# A helical minibinder against a TIGR00266 family protein

A loop methionine, set between an arginine and a proline, marks the binding site on this TIGR00266 family protein from Bacillales. Nearby runs a helix rich in leucine and valine. All structures are computed, and each reported effect rests on a model's assessment of the interface rather than on measurement.

Target: MEFQIHGSTMQSLQLQLEKGESIYSEAGSLLSMSPTIELETNFTGGIGGVFKRVITGNSAVLNHFKAVHGNGHVSFSTRMPGHIVPLQMDHYPSVHVQRHSFLCAEESVSLNVVGNLGLTGFFGGNGLIYNKLDGNGLAFISVDGEVNEIYLKSGETILVHPGHLAAYDSRVSFEVQRLKGFKNMFLGGDGIFLVKLTGPGTIWLHTLSLHGLVEVLKPSLTSGSK

Starting 82-residue binder: HGASEEEQDEIVLELLEALIEKFERKLARSGGKDSKRIRFLIFVLSRIAADADLRREFRQVLREEFGLDDSTLARLLRRARR

The predicted pose of the binder on its target:
């Protein structure tokens, strides 16, 4: 399966499917498709994967595309201004991906919910929820804004604001860490909560975060001033 | 006690719509000044408003990182709508 990524900050993905090839995607990401492609509503990775996402109150049914009538293309767009990152899944045991960042994948790649990874009291009772991609083949994620891809060597650590962590290789250890002694009025308590990531493995940070957006909006949220 | 999940989603959606309208008015009055920045904000807010997962995350950031609980958001919504 061949692909092309178009654009700079509002990227789109075009996939070339040979007859009989399939791809599945998040609902609502479809930009265009050839008339040789059929759309079916089926589950990938078994019923448990899609069922778990429904239980968390998130995405509905996944869309499946198959080149039934001949070769064709299917294109997808990012949901937020951002970049599309191709993942060759055989390079990783699995990849944990931020809840809204999954774009599409080959049928050989399974998508499942990982569940709550911590900070439940700080993210509306849901905590940090990631999807898990595993298997072999191509998967694609959308990363809000610009992407910083960082490879961590074995034992190498980095502290990341949780709002900037788009994805990480499951070999990377994930811990919540509070930096005490720093008052952070945005978290409503003492200190800042960060995520400590320890290699080996790759992480993907995104530069457009919702907390950064709220900082820009704050004068409009707290004031009726001109 | 707190509003239901559906009520909270409705409050956030209405707040996003009010913010979009506010920036649309600001764009109309700007005479071209800062128009790219304002158009970008309108675009991003519109994408968040259209996506239930993004609305949920936006609400969580407002509440958890900025201390804007449901009652505060409801007050802000009333002010934004006039």
């Amino acid at each position: 399966m061949e692909f092309q990524i178009h654009g700079s900050t509002m990227q789109s993905l075009q996939l070339q499917l040979e007859k009989g090839e399939s791809i599945y995607s998040e609902a609502g990401s479809l930009l265009s498709m050839s008339p040789t492609i059929e759309l079916e509503t089926n589950f990938t990775g078994g019923i448990g994967g899609v069922f778990k996402r429904v239980i968390t109150g998130n995405s509905a049914v996944l869309n499946h595309f198959k080149a039934v009538h001949g070769n064709g293309h299917v294109s997808f767009s990012t949901r937020m201004p951002g970049h599309i990152v191709p993942l060759q899944m055989d390079h990783y045991p699995s990849v944990h991906v931020q809840r809204h960042s999954f774009l599409c994948a080959e049928e050989s790649v399974s998508l499942n919910v990982v569940g709550n990874l911590g900070l439940t009291g700080f993210f509306g009772g849901n905590g940090l929820i990631y999807n898990k991609l595993d298997g072999n083949g191509l998967a694609f994620i959308s990363v809000d804004g610009e992407v910083n891809e960082i490879y961590l060597k074995s034992g190498e650590t980095i502290l990341v604001h949780p709002g900037h962590l788009a994805a990480y290789d499951s070999r990377v250890s994930f811990e919540v860490q509070r930096l005490k002694g720093f008052k952070n009025m945005f978290l409503g308590g003492d200190g800042i909560f960060l995520v400590k990531l320890t290699g080996p493995g790759t992480i993907w940070l995104h530069t457009l975060s919702l907390h950064g957006l709220v900082e820009v909006l704050k004068p409009s949220l707290t004031s009726g001033s001109k | 006690h707190g509003a239901s999940e559906e009520e909270q989603d409705e409050i956030v959606l209405e707040l996003l719509e009010a913010l979009i309208e506010k920036f649309e008015r600001k764009l109309a009055r700007s005479g071209g000044k800062d128009s790219k920045r304002i158009r970008f904000l309108i675009f991003v807010l519109s994408r968040i408003a259209a996506d239930a997962d993004l609305r949920r995350e936006f609400r969580q950031v407002l509440r958890e990182e900025f201390g804007l609980d449901d009652s505060t958001l409801a007050r802000l919504l009333r002010r934004a709508r006039r």

Mutations are always in the binder. Each mutant is built on and compared with the incumbent, the best design so far.

## Helices 1 to 3

After L19I + L62K, predicted affinity is much lower. In the incumbent, L19 on helix 1 meets target L221 and L62 on helix 3 meets target V214. The mutant cannot be placed reliably. A charge against valine is plausibly costly, but the two mutations are not separated.

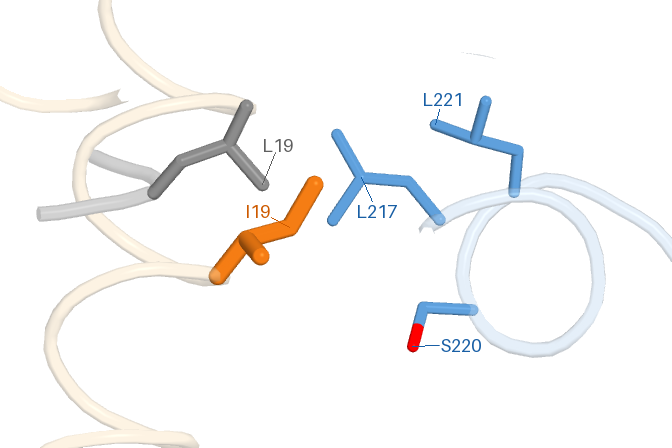
L19I near target L217, S220 and L221, with the old side chain gray, the new one orange and target residues blue. Here and below, any dashes link polar atoms that lie close in one sampled model; the description keeps to bonds found in a majority of the models.

With L41F + E57D, modelled binding worsens. On helix 2, F41 adds target L213 to the leucine's contact with target V216. On helix 3, the shorter D57 trades a hydrogen bond to target H100 for a salt bridge with target R99. Binder V44 and I48 lose hydrophobic contacts, which may outweigh the gains.

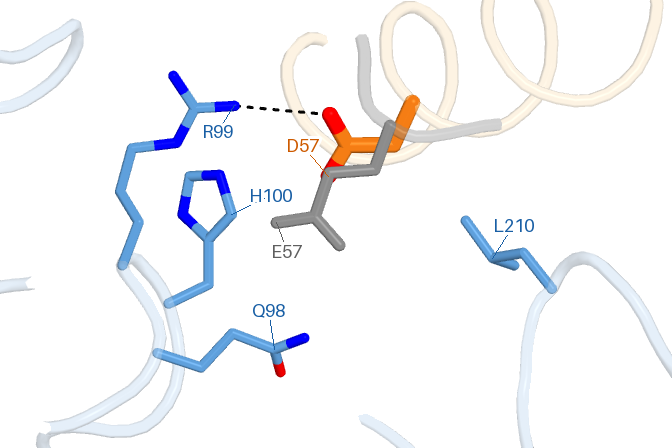
E57D with target Q98, R99, H100 and L210.

Under E65A, computed affinity moves upward, and this mutant becomes the incumbent. The helix 3 glutamate only grazes target F123, H161 and H211, and the alanine is just as loosely associated with target L187 and V214. Binder F66 shifts from target H211 and E215 toward L221. Removing an unpaired charge from partly hydrophobic surroundings may explain the gain.

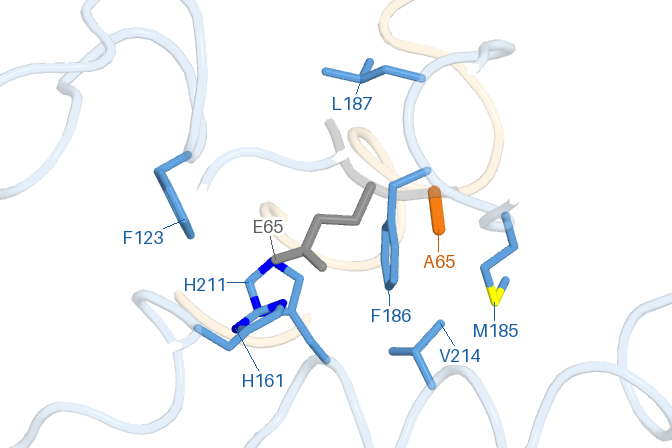
E65A with target F123, H161, L187, H211 and V214.

## The margins of the site

Grafting L15H + Q60D onto the incumbent greatly loosens its predicted grip. H15 on helix 1 engages target L221, which the leucine only brushes. D60 on helix 3 meets target F123 and G124, where the glutamine has no stable partner. Both put polar groups against nonpolar surface, a possible cost, and binder F66 loses target V214.

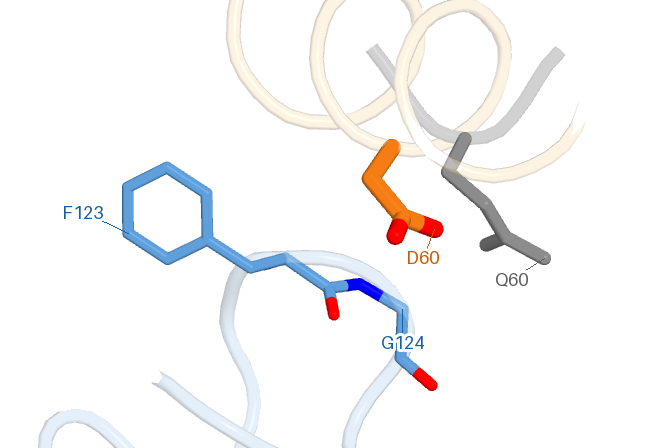
Q60D beside target F123 and G124.

After F40Y + A80Y, expected affinity is lower. Y40 on helix 2 keeps the phenylalanine's contact with target P81, while position 80 on helix 4 stays marginal near target S220. Binder V44 loses target M80 and binder F66 loses target V214, suggesting poorer seating, though neither tyrosine can be singled out.

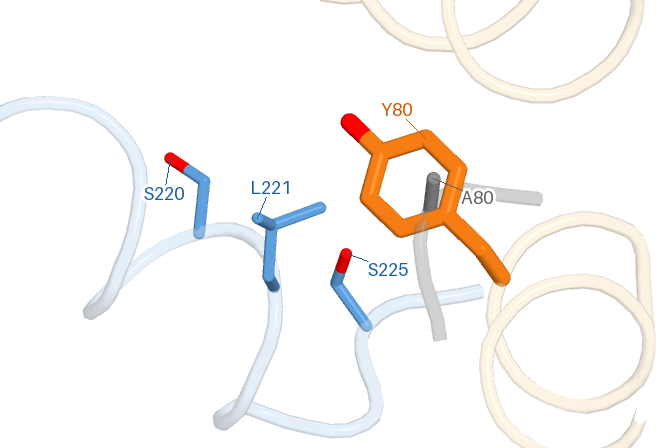
A80Y near target S220, L221 and S225.

With L19Y, predicted binding worsens sharply. The helix 1 tyrosine retains the leucine's contacts with target L217 and L221, reaches target S220 and hydrogen-bonds to the L221 backbone. However, binder L45 loses target L217, so the ring may disturb neighboring packing.

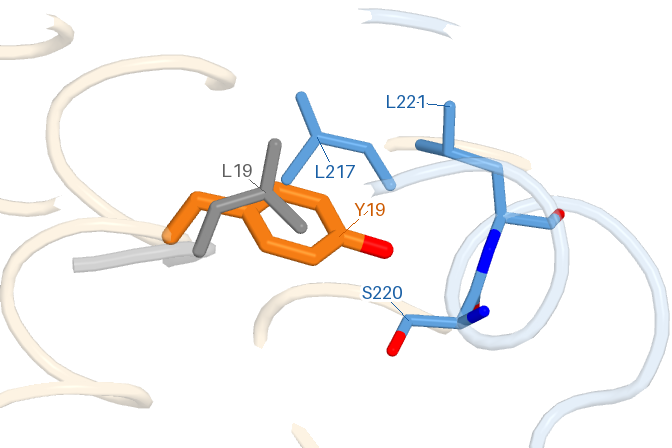
L19Y with target L217, S220 and L221.

## Helix 3 and the chain ends

Under A3Y + V12T + L54Y + R82Q, modelled affinity rises, and all four mutations are carried forward. Positions 3, 12 and 82 lie near the binder's ends and make no lasting target contact before or after. On helix 3, Y54 keeps the leucine's contact with target M80 and adds packing and hydrogen bonds with target H100 and D144. A ring tipped with a hydroxyl suits this mixed surface, making L54Y the likeliest contributor, although it is not tested alone.

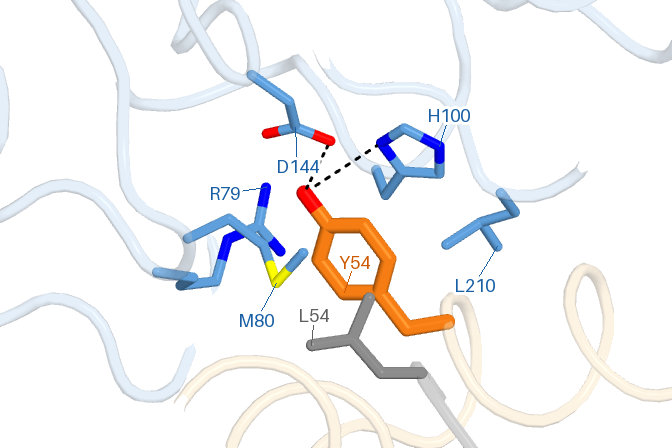
L54Y among target R79, M80, H100, D144 and L210.

Introducing L62W greatly weakens the computed grip. The helix 3 leucine touches target V214, whereas tryptophan spreads across target V214, L217 and L221. The added contacts do not explain the loss, but the large ring may fit poorly between the helices.

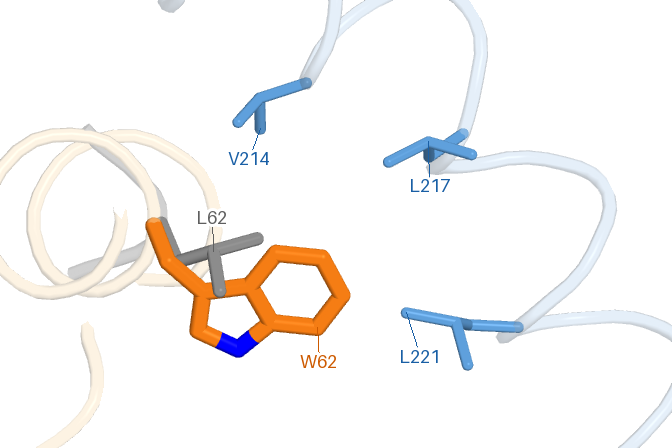
L62W against target V214, L217 and L221.

## Along the target helix and its adjoining loop

After F23Y, predicted affinity is about the same, and the incumbent stays. The helix 1 ring remains against target L217, and the new hydroxyl bonds to target S220. That bond may merely replace one to water.

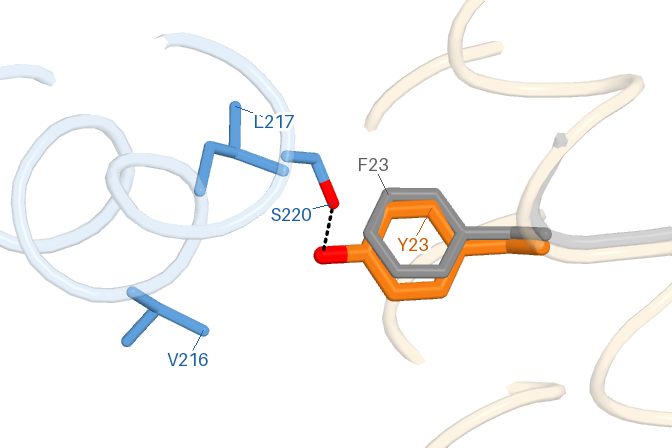
F23Y with target V216, L217 and S220.

With R47K + D51T + D53Q + A80K, expected binding worsens greatly. K47 on helix 2 gives up the arginine's hydrogen bond to the target R79 backbone and most of its packing with R79 and M80. T51 in the following loop and Q53 on helix 3 forfeit salt bridges to target R79 and R99, respectively. K80 on helix 4 loses a faint contact with target L221. Lost charge pairing is a plausible cause, though no mutation is isolated.

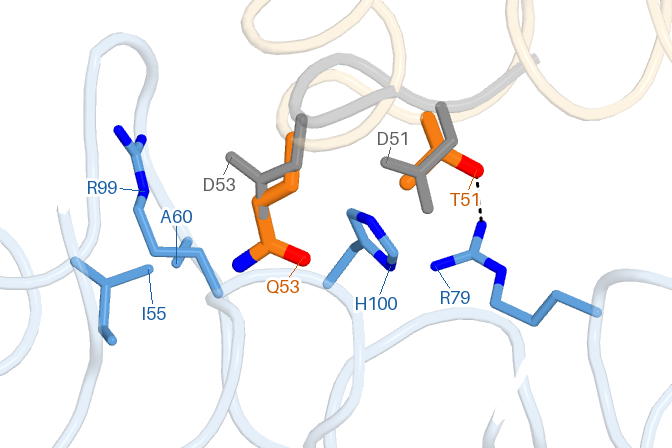
D53Q and D51T near target R79, R99 and H100.

Under L19W, computed affinity moves downward. Like leucine, the tryptophan contacts target L221, but binder F58 loses target L217. Both aromatic replacements at this helix 1 position thus appear to disturb a neighbor. Size alone is insufficient to explain this, since tryptophan costs less than tyrosine.

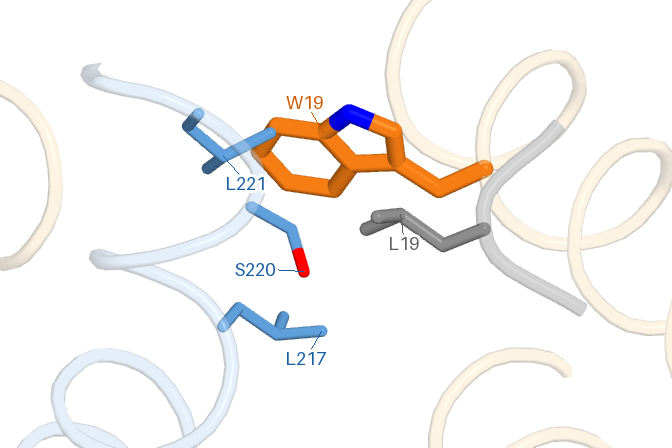
L19W with target L217, S220 and L221.

## Helices 2 and 3

Adding L45N + Y54D + E57I + L62A greatly loosens the predicted grip. No dependable binding mode emerges. The mutations shrink the side chains that meet target L217, M80 and V214, and remove the groups that hydrogen-bond to target H100 and D144. Individual costs cannot be assigned.

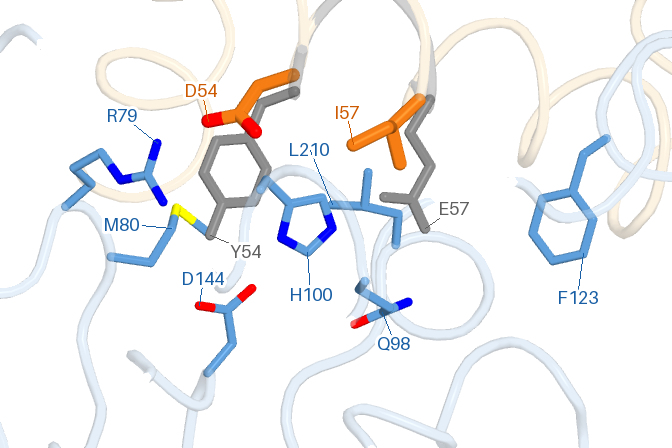
Y54D and E57I, laid onto the earlier design's pose, near target M80, H100, D144 and L210.

After Q60G + V61A, modelled affinity is higher, and this mutant becomes the incumbent. On helix 3, G60 surrenders the glutamine's packing with target F123 and G124 and its bond to the F123 backbone, both present in the preceding incumbent. A61 keeps target L210 and H211 but releases V214. Binder E64 gains a hydrogen bond to target H161, and binder L68 reaches target F122. The smaller pair may let the helix settle more favorably.

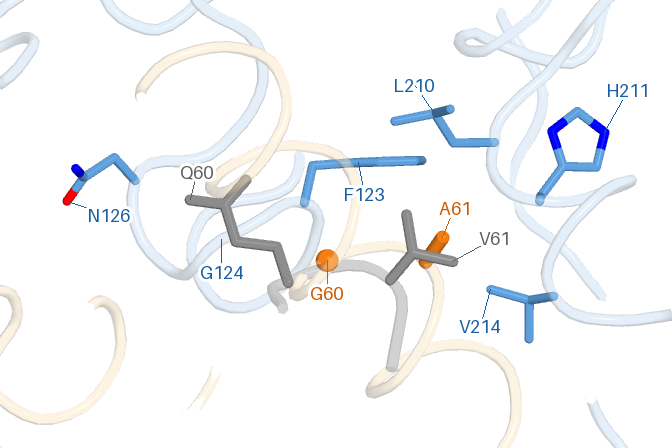
V61A and Q60G with target F123, G124, L210, H211 and V214.

With L41Q + D53Y + L62F + E64F, predicted binding worsens greatly. The mutant's placement is too uncertain to assign contacts. It removes the acids that pair with target R99 and H161, enlarges the side chain against target V214, and puts a polar group on helix 2 near target L213 and V216. Any of these could contribute.

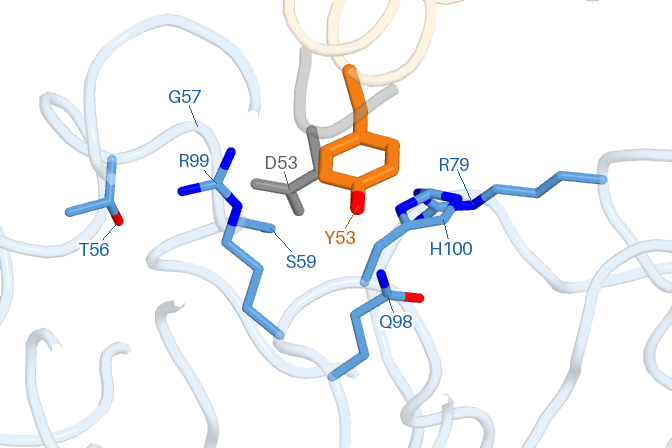
D53Y near target R79, Q98, R99 and H100.

Under R59L, expected affinity hardly moves, and the mutation is not retained. The helix 3 arginine only skims target G124, and leucine finds no stable partner, consistent with a position outside the main interface.

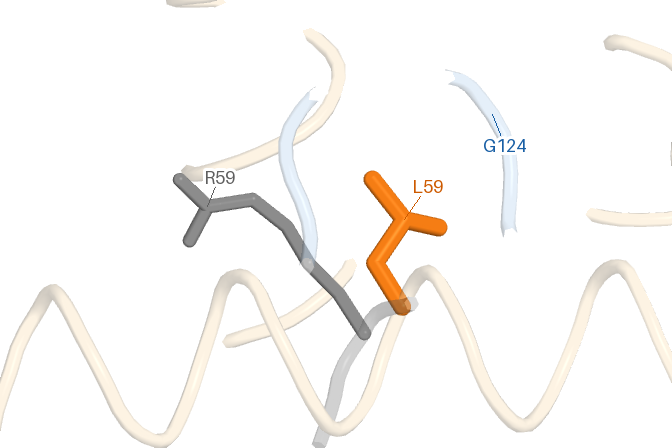
R59L near target G124.

Grafting L45F onto the incumbent loosens its computed grip. The helix 2 phenylalanine adds target L213 to the leucine's contact with target L217, while binder A61 loses target L210. The extra bulk may displace helix 3.

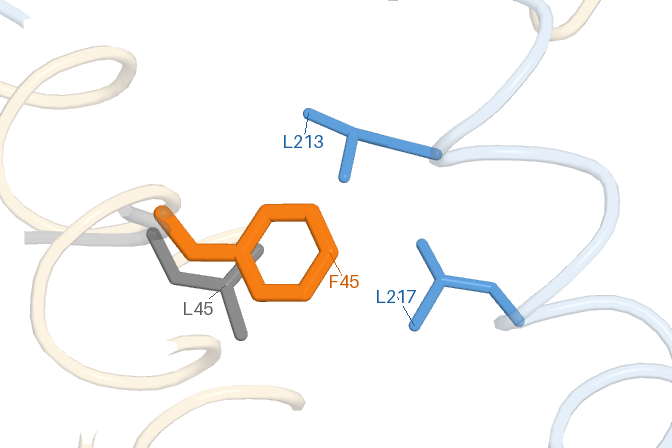
L45F against target L213 and L217.

## The whole interface

The best design carries A3Y + V12T + L54Y + Q60G + V61A + E65A + R82Q. Its predicted binding is far better than that of the start, and its interface is modelled with confidence.

Final binder: HGYSEEEQDEITLELLEALIEKFERKLARSGGKDSKRIRFLIFVLSRIAADADYRREFRGALREAFGLDDSTLARLLRRARQ

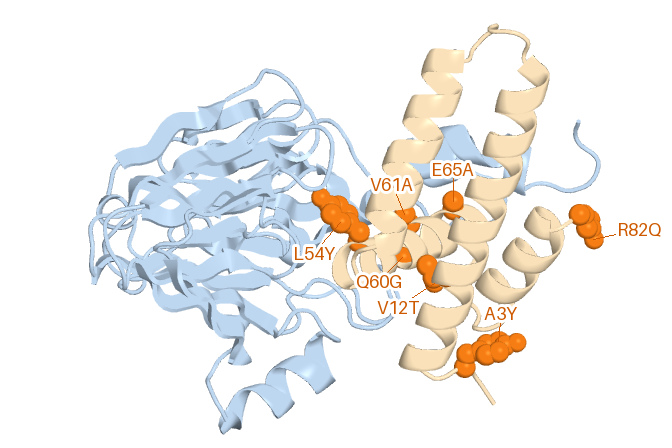
The final complex, with the target pale blue, the binder pale orange and side chains that differ from the start as orange spheres.

The predictions favor a hydrophobic face of moderate bulk. Binder L19, F23, L45, F58, L62 and F66 cover target V214, L217 and L221, while binder F40, F43, V44 and I48 cover target M80 and P81. Leucine fares better than every aromatic tried alone at positions 19, 45 and 62.

On the polar side, the favored design places binder D51 and D53 against target R79 and R99, with binder R47 lying along target R79 and M80. Binder Y54 spans target M80, H100 and D144, and binder E57 and E64 bond to target H100 and H161. Small residues are favored at 65 and, as a pair, at 60 and 61.

The predictions argue against stripping the acids that face the target's arginines, placing charge against its hydrophobic helix, or enlarging core side chains simply to add contacts.